# Interface substitutions in a nanobody designed against muconolactone delta-isomerase

The target is muconolactone delta-isomerase from Nocardiaceae.

Target sequence: MKFLVTGTFVPEADHETHMDAERRRVRELKEQGVLEQAFRRADRTGAYLIVDAPSITDVEKAIATLPFVETGIMEADIEEIESLDFIWAS

Starting nanobody (VHH) sequence: EVQLVESGGGLVQPGGSLRLSCTASGMPVSGRIVGWYRQAPGNQRELAATIFISGRTEYADSVKGRFTISRDKNTVYLQMNSLKPEDTAVYYCHLARYVGIDDYYDYWGQGTQVTVSS

Modelled complex:
């Protein structure tokens, strides 16, 4: 199953202190096949993650390991999504 | 280290209400999967309510519609309405800290007694 995770920084979030740890954990999730793709909002207020997981609860567990979530500086929302790649795939 | 302190338990008549609080120190609640468990005398500890990272909630069937879990930055709450004698138990705050998808630590409070009796 595929999920869209929307992360939004809380007011006065200290992004810099946790950035290196966040990037390391994001890389690990990508390598584990959990994270398909990641986007940063152009205004730097948050991020979008495309996540592959068996259930919404598994997504909750995965994002709980992200330093921005763990430290409480980023709130997250989760929505199940479906790929439309069948439109252009053979 | 992480410490969880419950409060708000007590004696209440059937049909009454109580609001439990659990304050976390050492890490925020909002970045965690947290819940309330309860244990009646002679029974196993059972899950009553969970609130997830996204704010999604889940409840045991026995409390659904009567209990509401909520949170702020450092405190998780359990609003218990329409209480029944069967709700009599020690209520434990629980926090799961994930360090991997299948790798986590449990943290438990010491519990707060709720007694529903005429």
């Amino acid at each position: 199953m595929k999920f869209l995770v929307t992360g939004t920084f809380v007011p006065e979030a200290d992004h810099e202190t946790h950035m290196d740890a966040e990037r390391r954990r994001v890389r690990e999730l990508k390598e584990q096949g959990v994270l398909e793709q990641a986007f940063r909002r152009a205004d730097r207020t948050g991020a979008y993650l495309i996540v592959d997981a068996p259930s919404i609860t598994d997504v909750e567990k995965a994002i709980a390991t992200l330093p921005f979530v763990e430290t409480g500086i980023m709130e997250a929302d989760i929505e199940e999504i479906e790929s439309l790649d069948f439109i252009w795939a053979s | 280290e992480v410490q969880l302190v419950e409060s708000g338990g007590g004696l209440v008549q059937p049909g009454g209400s109580l609001r439990l609080s659990c304050t976390a120190s050492g890490m925020p609640v909002s970045g965690r999967i947290v819940g309330w468990y309860r244990q009646a005398p002679g029974n196993q500890r059972e899950l009553a309510a969970t609130i997830f990272i996204s704010g999604r909630t889940e409840y045991a069937d026995s409390v659904k519609g009567r209990f509401t879990i909520s949170r702020d930055k450092n405190t998780v709450y359990l609003q218990m309405n329409s209480l029944k004698p069967e709700d009599t138990a020690v209520y434990y705050c629980h926090l799961a800290r994930y360090v991997g998808i299948d790798d986590y630590y449990d943290y438990w409070g010491q519990g707060t007694q709720v007694t529903v009796s005429s």

However plausible, the structures and binding effects described here are computed, not measured.

## The loops around target E70 and E60

The first step, R97F in the binder's CDR3 (numbered sequentially along the chain), is predicted to weaken binding greatly. The arginine forms a salt bridge with target E70, which an uncharged phenyl ring cannot replace, and the variant has no reliable placement on the target. The charge pair probably helps anchor the loop, and the starting design remains the baseline.

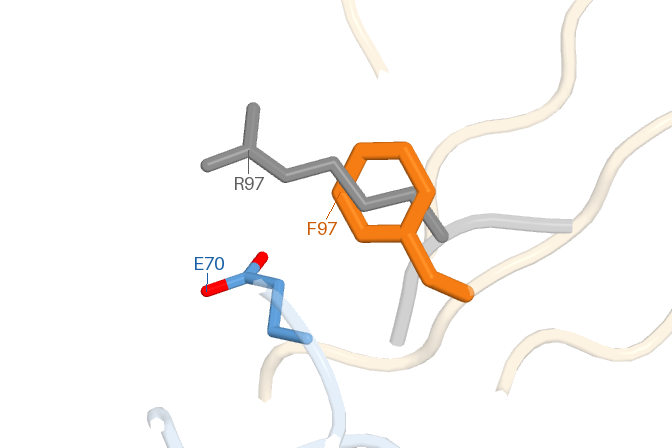
R97F overlaid on the baseline pose near target E70, with the old side chain gray, the new one orange and the target blue. The close-ups each come from a single predicted structure, whose polar contacts are dashed; the text follows the consensus of the predictions, so the two can differ.

Computed binding goes down with R32N/Y98W, in CDR1 and CDR3. Binder R32 rests against target E70 and hydrogen-bonds to its backbone, whereas the shorter asparagine finds no lasting partner, and binder M27 comes to lie against E70. The tryptophan covers target K61 and A64 as the tyrosine does. The loss cannot be assigned to either substitution alone.

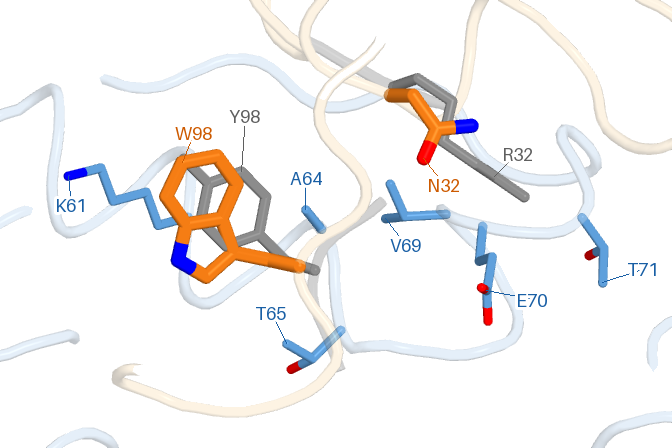
R32N/Y98W with target K61, A64 and E70 among the surrounding residues.

R56V, in CDR2, sends computed binding sharply down. The arginine lies against target I56, hydrogen-bonds to T57 and forms a salt bridge with E60, all on one helix. Valine has neither the reach nor the polar groups for this, which may be why no dependable complex emerges.

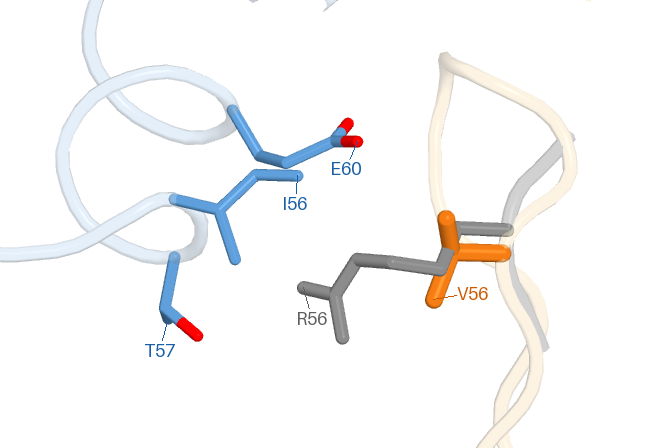
R56V beside target I56, T57 and E60.

In the same loop, S54I is predicted to weaken binding. The serine hydrogen-bonds to target E60 through both backbone and side chain, and touches I78. Isoleucine keeps the backbone bond and spreads over target E60 and the strand residues A76, D77 and I78, but the added surface apparently does not repay the lost hydroxyl bond.

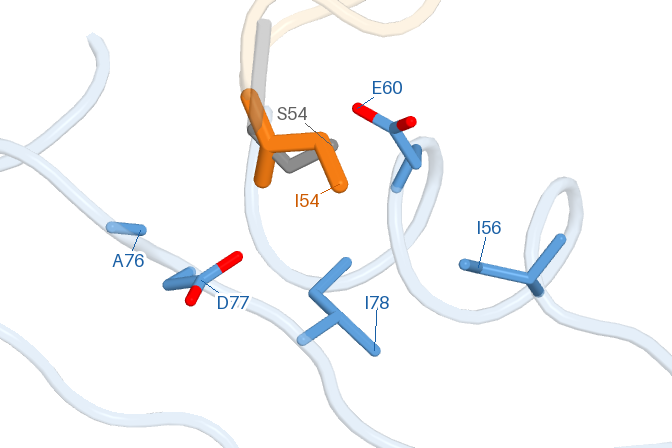
S54I with target I56, E60, A76, D77 and I78.

With R32S in CDR1, computed binding goes up. Serine gives up the arginine's packing and hydrogen bond at target E70 and makes no persistent contact of its own, so the contacts do not explain the gain. A long, charged side chain may carry a cost here that outweighs its interactions. R32S enters the baseline.

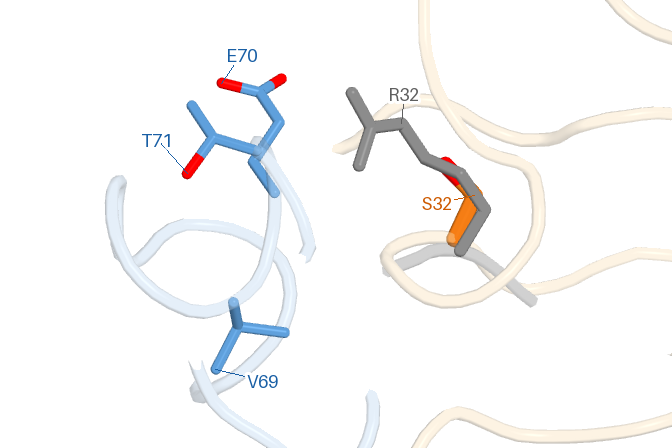
R32S near target V69, E70 and T71.

## The region around target R25, T65 and T71

S54A/G100D, spanning CDR2 and CDR3, is predicted to weaken binding severely. The aspartate gains a salt bridge with target R25, which the glycine only grazes. Meanwhile, target E60 loses both the hydroxyl bond from binder S54 and its salt bridge with binder R56, although the alanine keeps the backbone bond. Erosion of this network is a plausible cause, but the two substitutions are not tested separately.

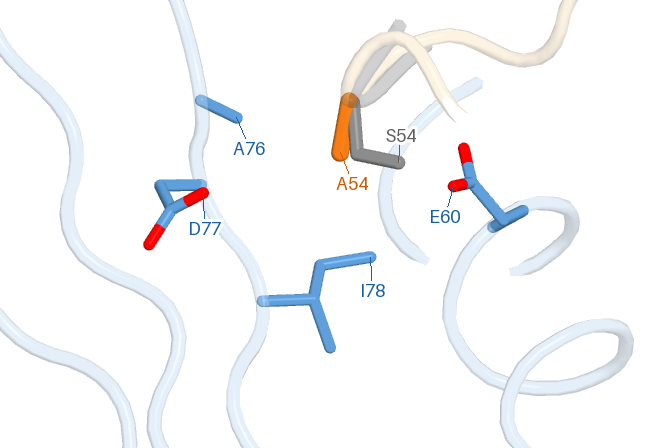
S54A with target E60, A76, D77 and I78.

V99I in CDR3 leaves computed binding essentially unchanged. Valine and isoleucine both only brush target T65, so the extra carbon seems to find nothing more to engage. The baseline keeps valine at this step.

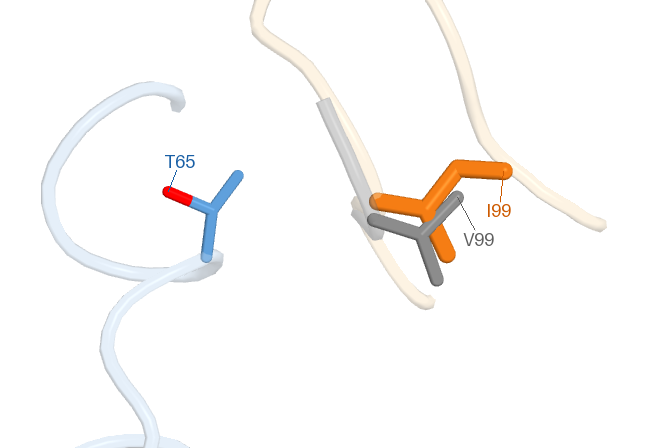
V99I beside target T65.

Computed binding falls with P28L in CDR1. Both proline and leucine sit against target T71, leaving no obvious explanation in the contacts. Proline restricts the backbone, and the loop may benefit from that stiffness.

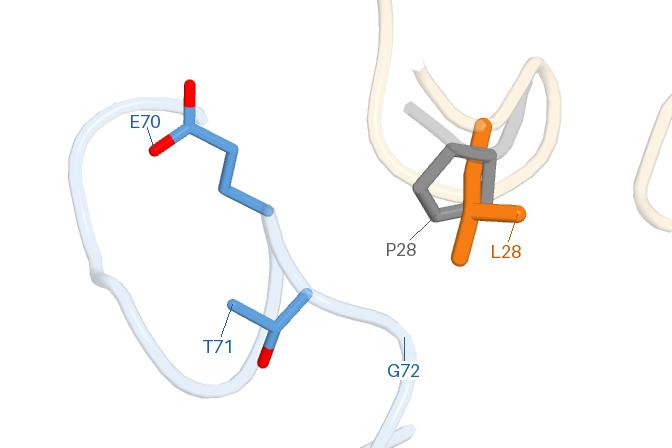
P28L near target E70, T71 and G72.

V99N in CDR3 brings a large drop in computed binding. Although the valine has only marginal contact with target T65, the asparagine variant cannot be placed with confidence. Since isoleucine is tolerated, a nonpolar, beta-branched residue here may support the shape of the loop.

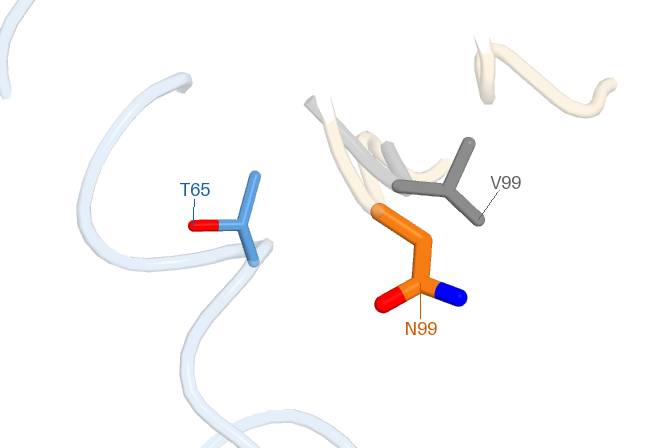
V99N overlaid on the baseline pose beside target T65.

At the next CDR3 position, G100N is predicted to strengthen binding. Glycine scarcely reaches target R25 and T65, whereas asparagine hydrogen-bonds to target R25 and Q32. Its neutral amide can both donate and accept hydrogen bonds, which appears to suit this polar face of the helix. The baseline now carries R32S/G100N.

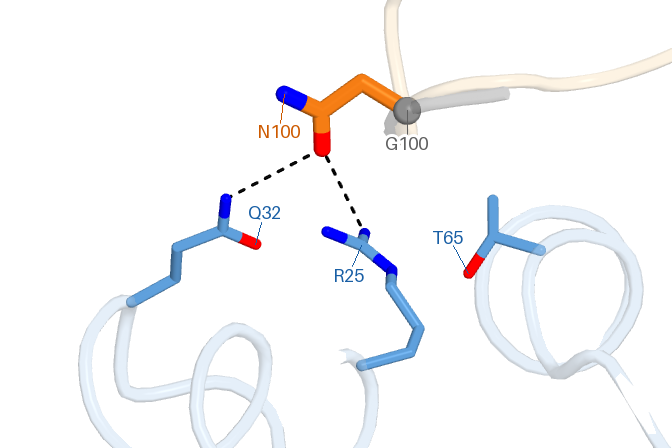
G100N with target R25, Q32 and T65.

## The target helix from I56 to T65 and its surroundings

R56K in CDR2 lowers computed binding. Lysine retains the positive charge but only skims target I56 and E60, without the arginine's salt bridge or its hydrogen bond to target T57. The loss is milder than that seen with valine, suggesting that a long cationic side chain helps, but that the full interaction needs the reach and geometry of the guanidinium group.

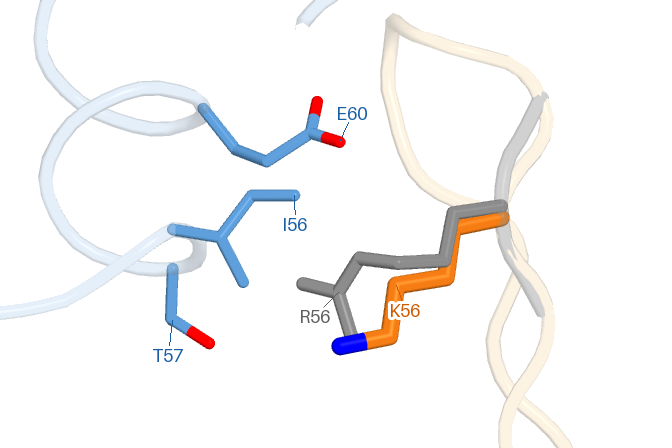
R56K beside target I56, T57 and E60.

The CDR3 pair V99M/I101L is predicted to weaken binding greatly. In the baseline, binder V99 lies at the fringe of target R25 and T65, while binder I101 nestles against the nonpolar target residues V34 and A62. The variant has no well-defined binding position. Both replacements stay hydrophobic but lose beta-branching, so shape may matter at either site or both.

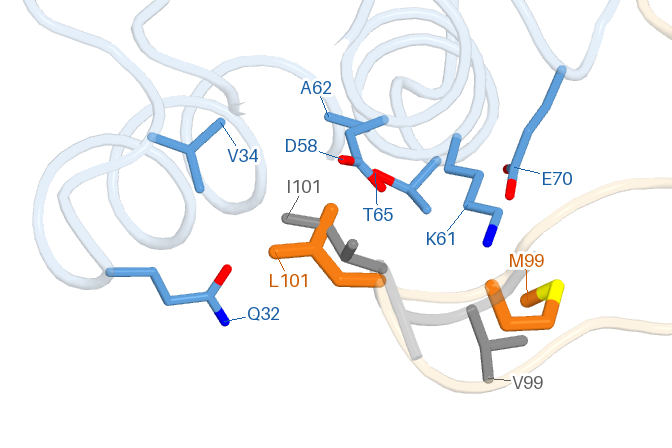
V99M/I101L with nearby target residues including V34, A62 and T65.

Computed binding drops steeply with S54Q/N100R, in CDR2 and CDR3. The substitutions remove the hydroxyl that bonds to target E60 and the amide that bonds to target R25 and Q32, and the resulting complex is too uncertain to interpret. Glutamine may be too long for its site, and arginine may be repelled by target R25, but neither effect is isolated.

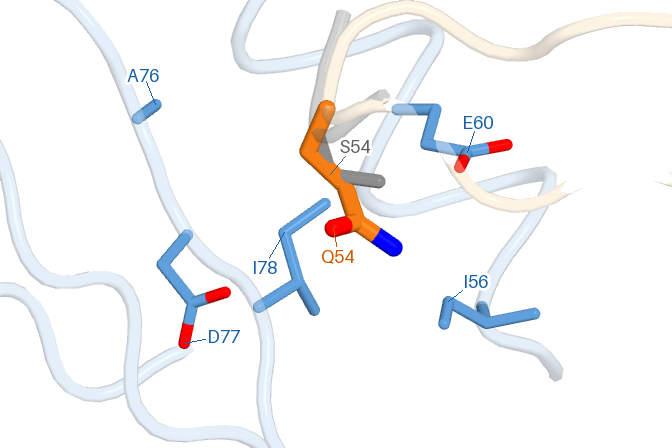
S54Q with target I56, E60, A76, D77 and I78.

S54K/E58D, both in CDR2, is predicted to weaken binding by a wide margin. Binder E58 hardly meets target T57, whereas binder S54 is closely engaged with target E60 and I78. Lysine could in principle pair with E60, yet no convincing arrangement emerges. Loss of the serine is the likelier cause, given S54I, although E58D may contribute.

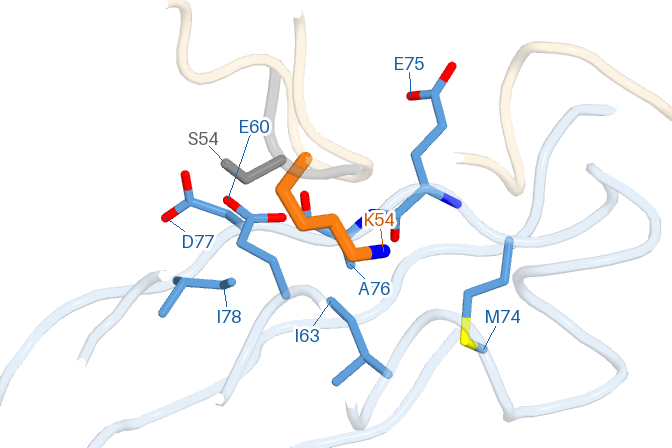
S54K overlaid on the baseline pose near target E60, I63 and M74 through I78.

With I53G in CDR2, computed binding goes far down. The isoleucine fits against a hydrophobic patch of target I63, A64 and V69 while its backbone hydrogen-bonds to target E60. Glycine removes the side chain and adds flexibility, either of which could account for the variant's lack of a settled position.

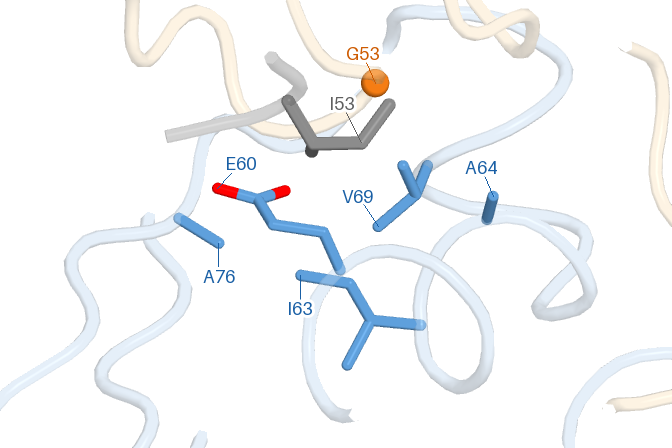
I53G with target E60, I63, A64, V69 and A76.

I33F in CDR1 is predicted to weaken binding severely. The isoleucine lies against target E60 and K61, and with phenylalanine the nanobody is no longer placed reliably. A broad, rigid ring probably does not fit so close to the helix.

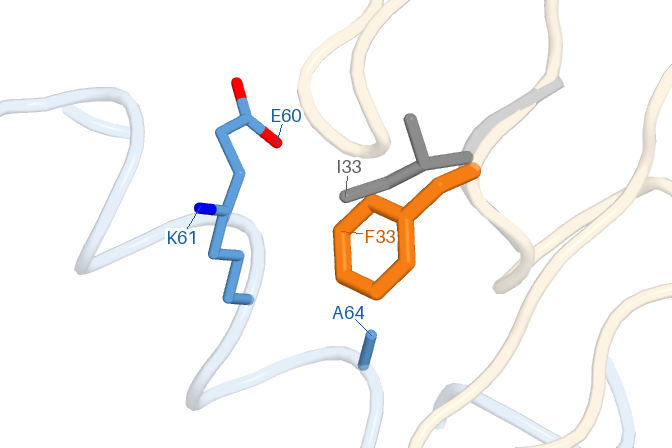
I33F overlaid on the baseline pose beside target E60, K61 and A64.

## CDR1 and CDR3 at target E70 and T65

Computed binding rises with S32H/V99I. Histidine rests against target E70, where serine has no stable contact, and binder M27 ceases to touch that glutamate. Isoleucine, like valine, only grazes target R25 and T65. The histidine is a plausible source of the gain because V99I alone is neutral, but that comparison precedes G100N, so a joint effect remains possible. Both substitutions join the baseline.

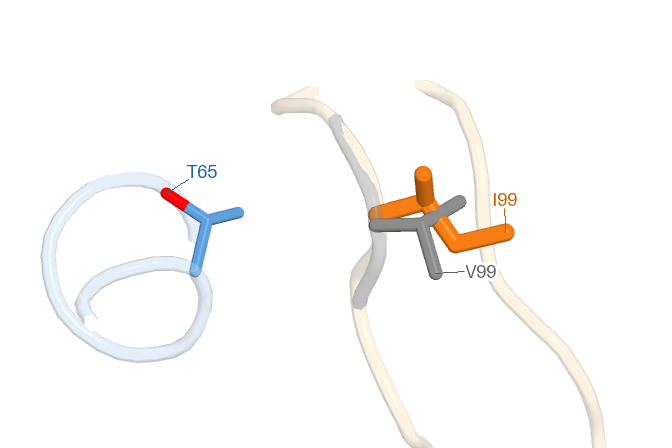
V99I, one substitution of the pair, beside target T65.

H32R, which restores the starting CDR1 residue, is predicted to weaken binding greatly. Arginine still lies against target E70 and regains the hydrogen bond to its backbone, so the contacts again fail to explain the outcome. The result agrees with R32S and suggests a hidden cost, perhaps in ordering or desolvating the arginine. The baseline keeps histidine.

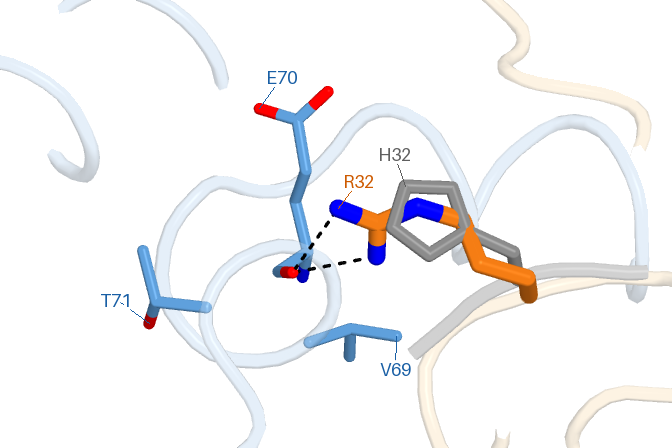
H32R near target V69, E70 and T71.

## What the target asks of a binder

The best design overall carries R32H/V99I/G100N. Its interface is modelled with confidence, and its computed binding is far above that of the starting nanobody.

Final sequence: EVQLVESGGGLVQPGGSLRLSCTASGMPVSGHIVGWYRQAPGNQRELAATIFISGRTEYADSVKGRFTISRDKNTVYLQMNSLKPEDTAVYYCHLARYINIDDYYDYWGQGTQVTVSS

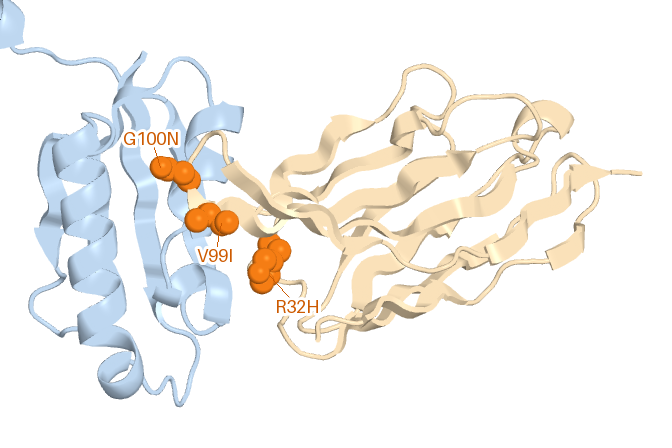
The whole final complex, with the target pale blue, the binder pale orange and the side chains of R32H/V99I/G100N as orange spheres.

The predictions favor an interface centered on target E60 and its helix. Binder CDR2 supplies most of it, with an arginine at 56 for the salt bridge, a small hydroxyl-bearing serine at 54, and backbone hydrogen bonds from 53 and 54. Around this polar core, binder I53 provides an aliphatic side chain for target I63, A64 and V69, and binder I33 a compact one for target E60 and K61. Binder F52, Y98 and I101 add aromatic and aliphatic packing, though none is varied on its own.

Near target E70 and T71, the favored binder residues are a charge-pairing arginine at 97, histidine at 32 and proline at 28. A neutral amide at binder position 100 suits target R25 and Q32, with valine or isoleucine beside it at 99.

The predictions argue against arginine at binder position 32, phenylalanine at 33 or 97, glycine at 53, asparagine at 99, and trading away the polar groups of S54 or R56. They also caution against judging a substitution by an added contact alone, since wider packing at 54 and an extra hydrogen bond at 32 both accompany weaker computed binding.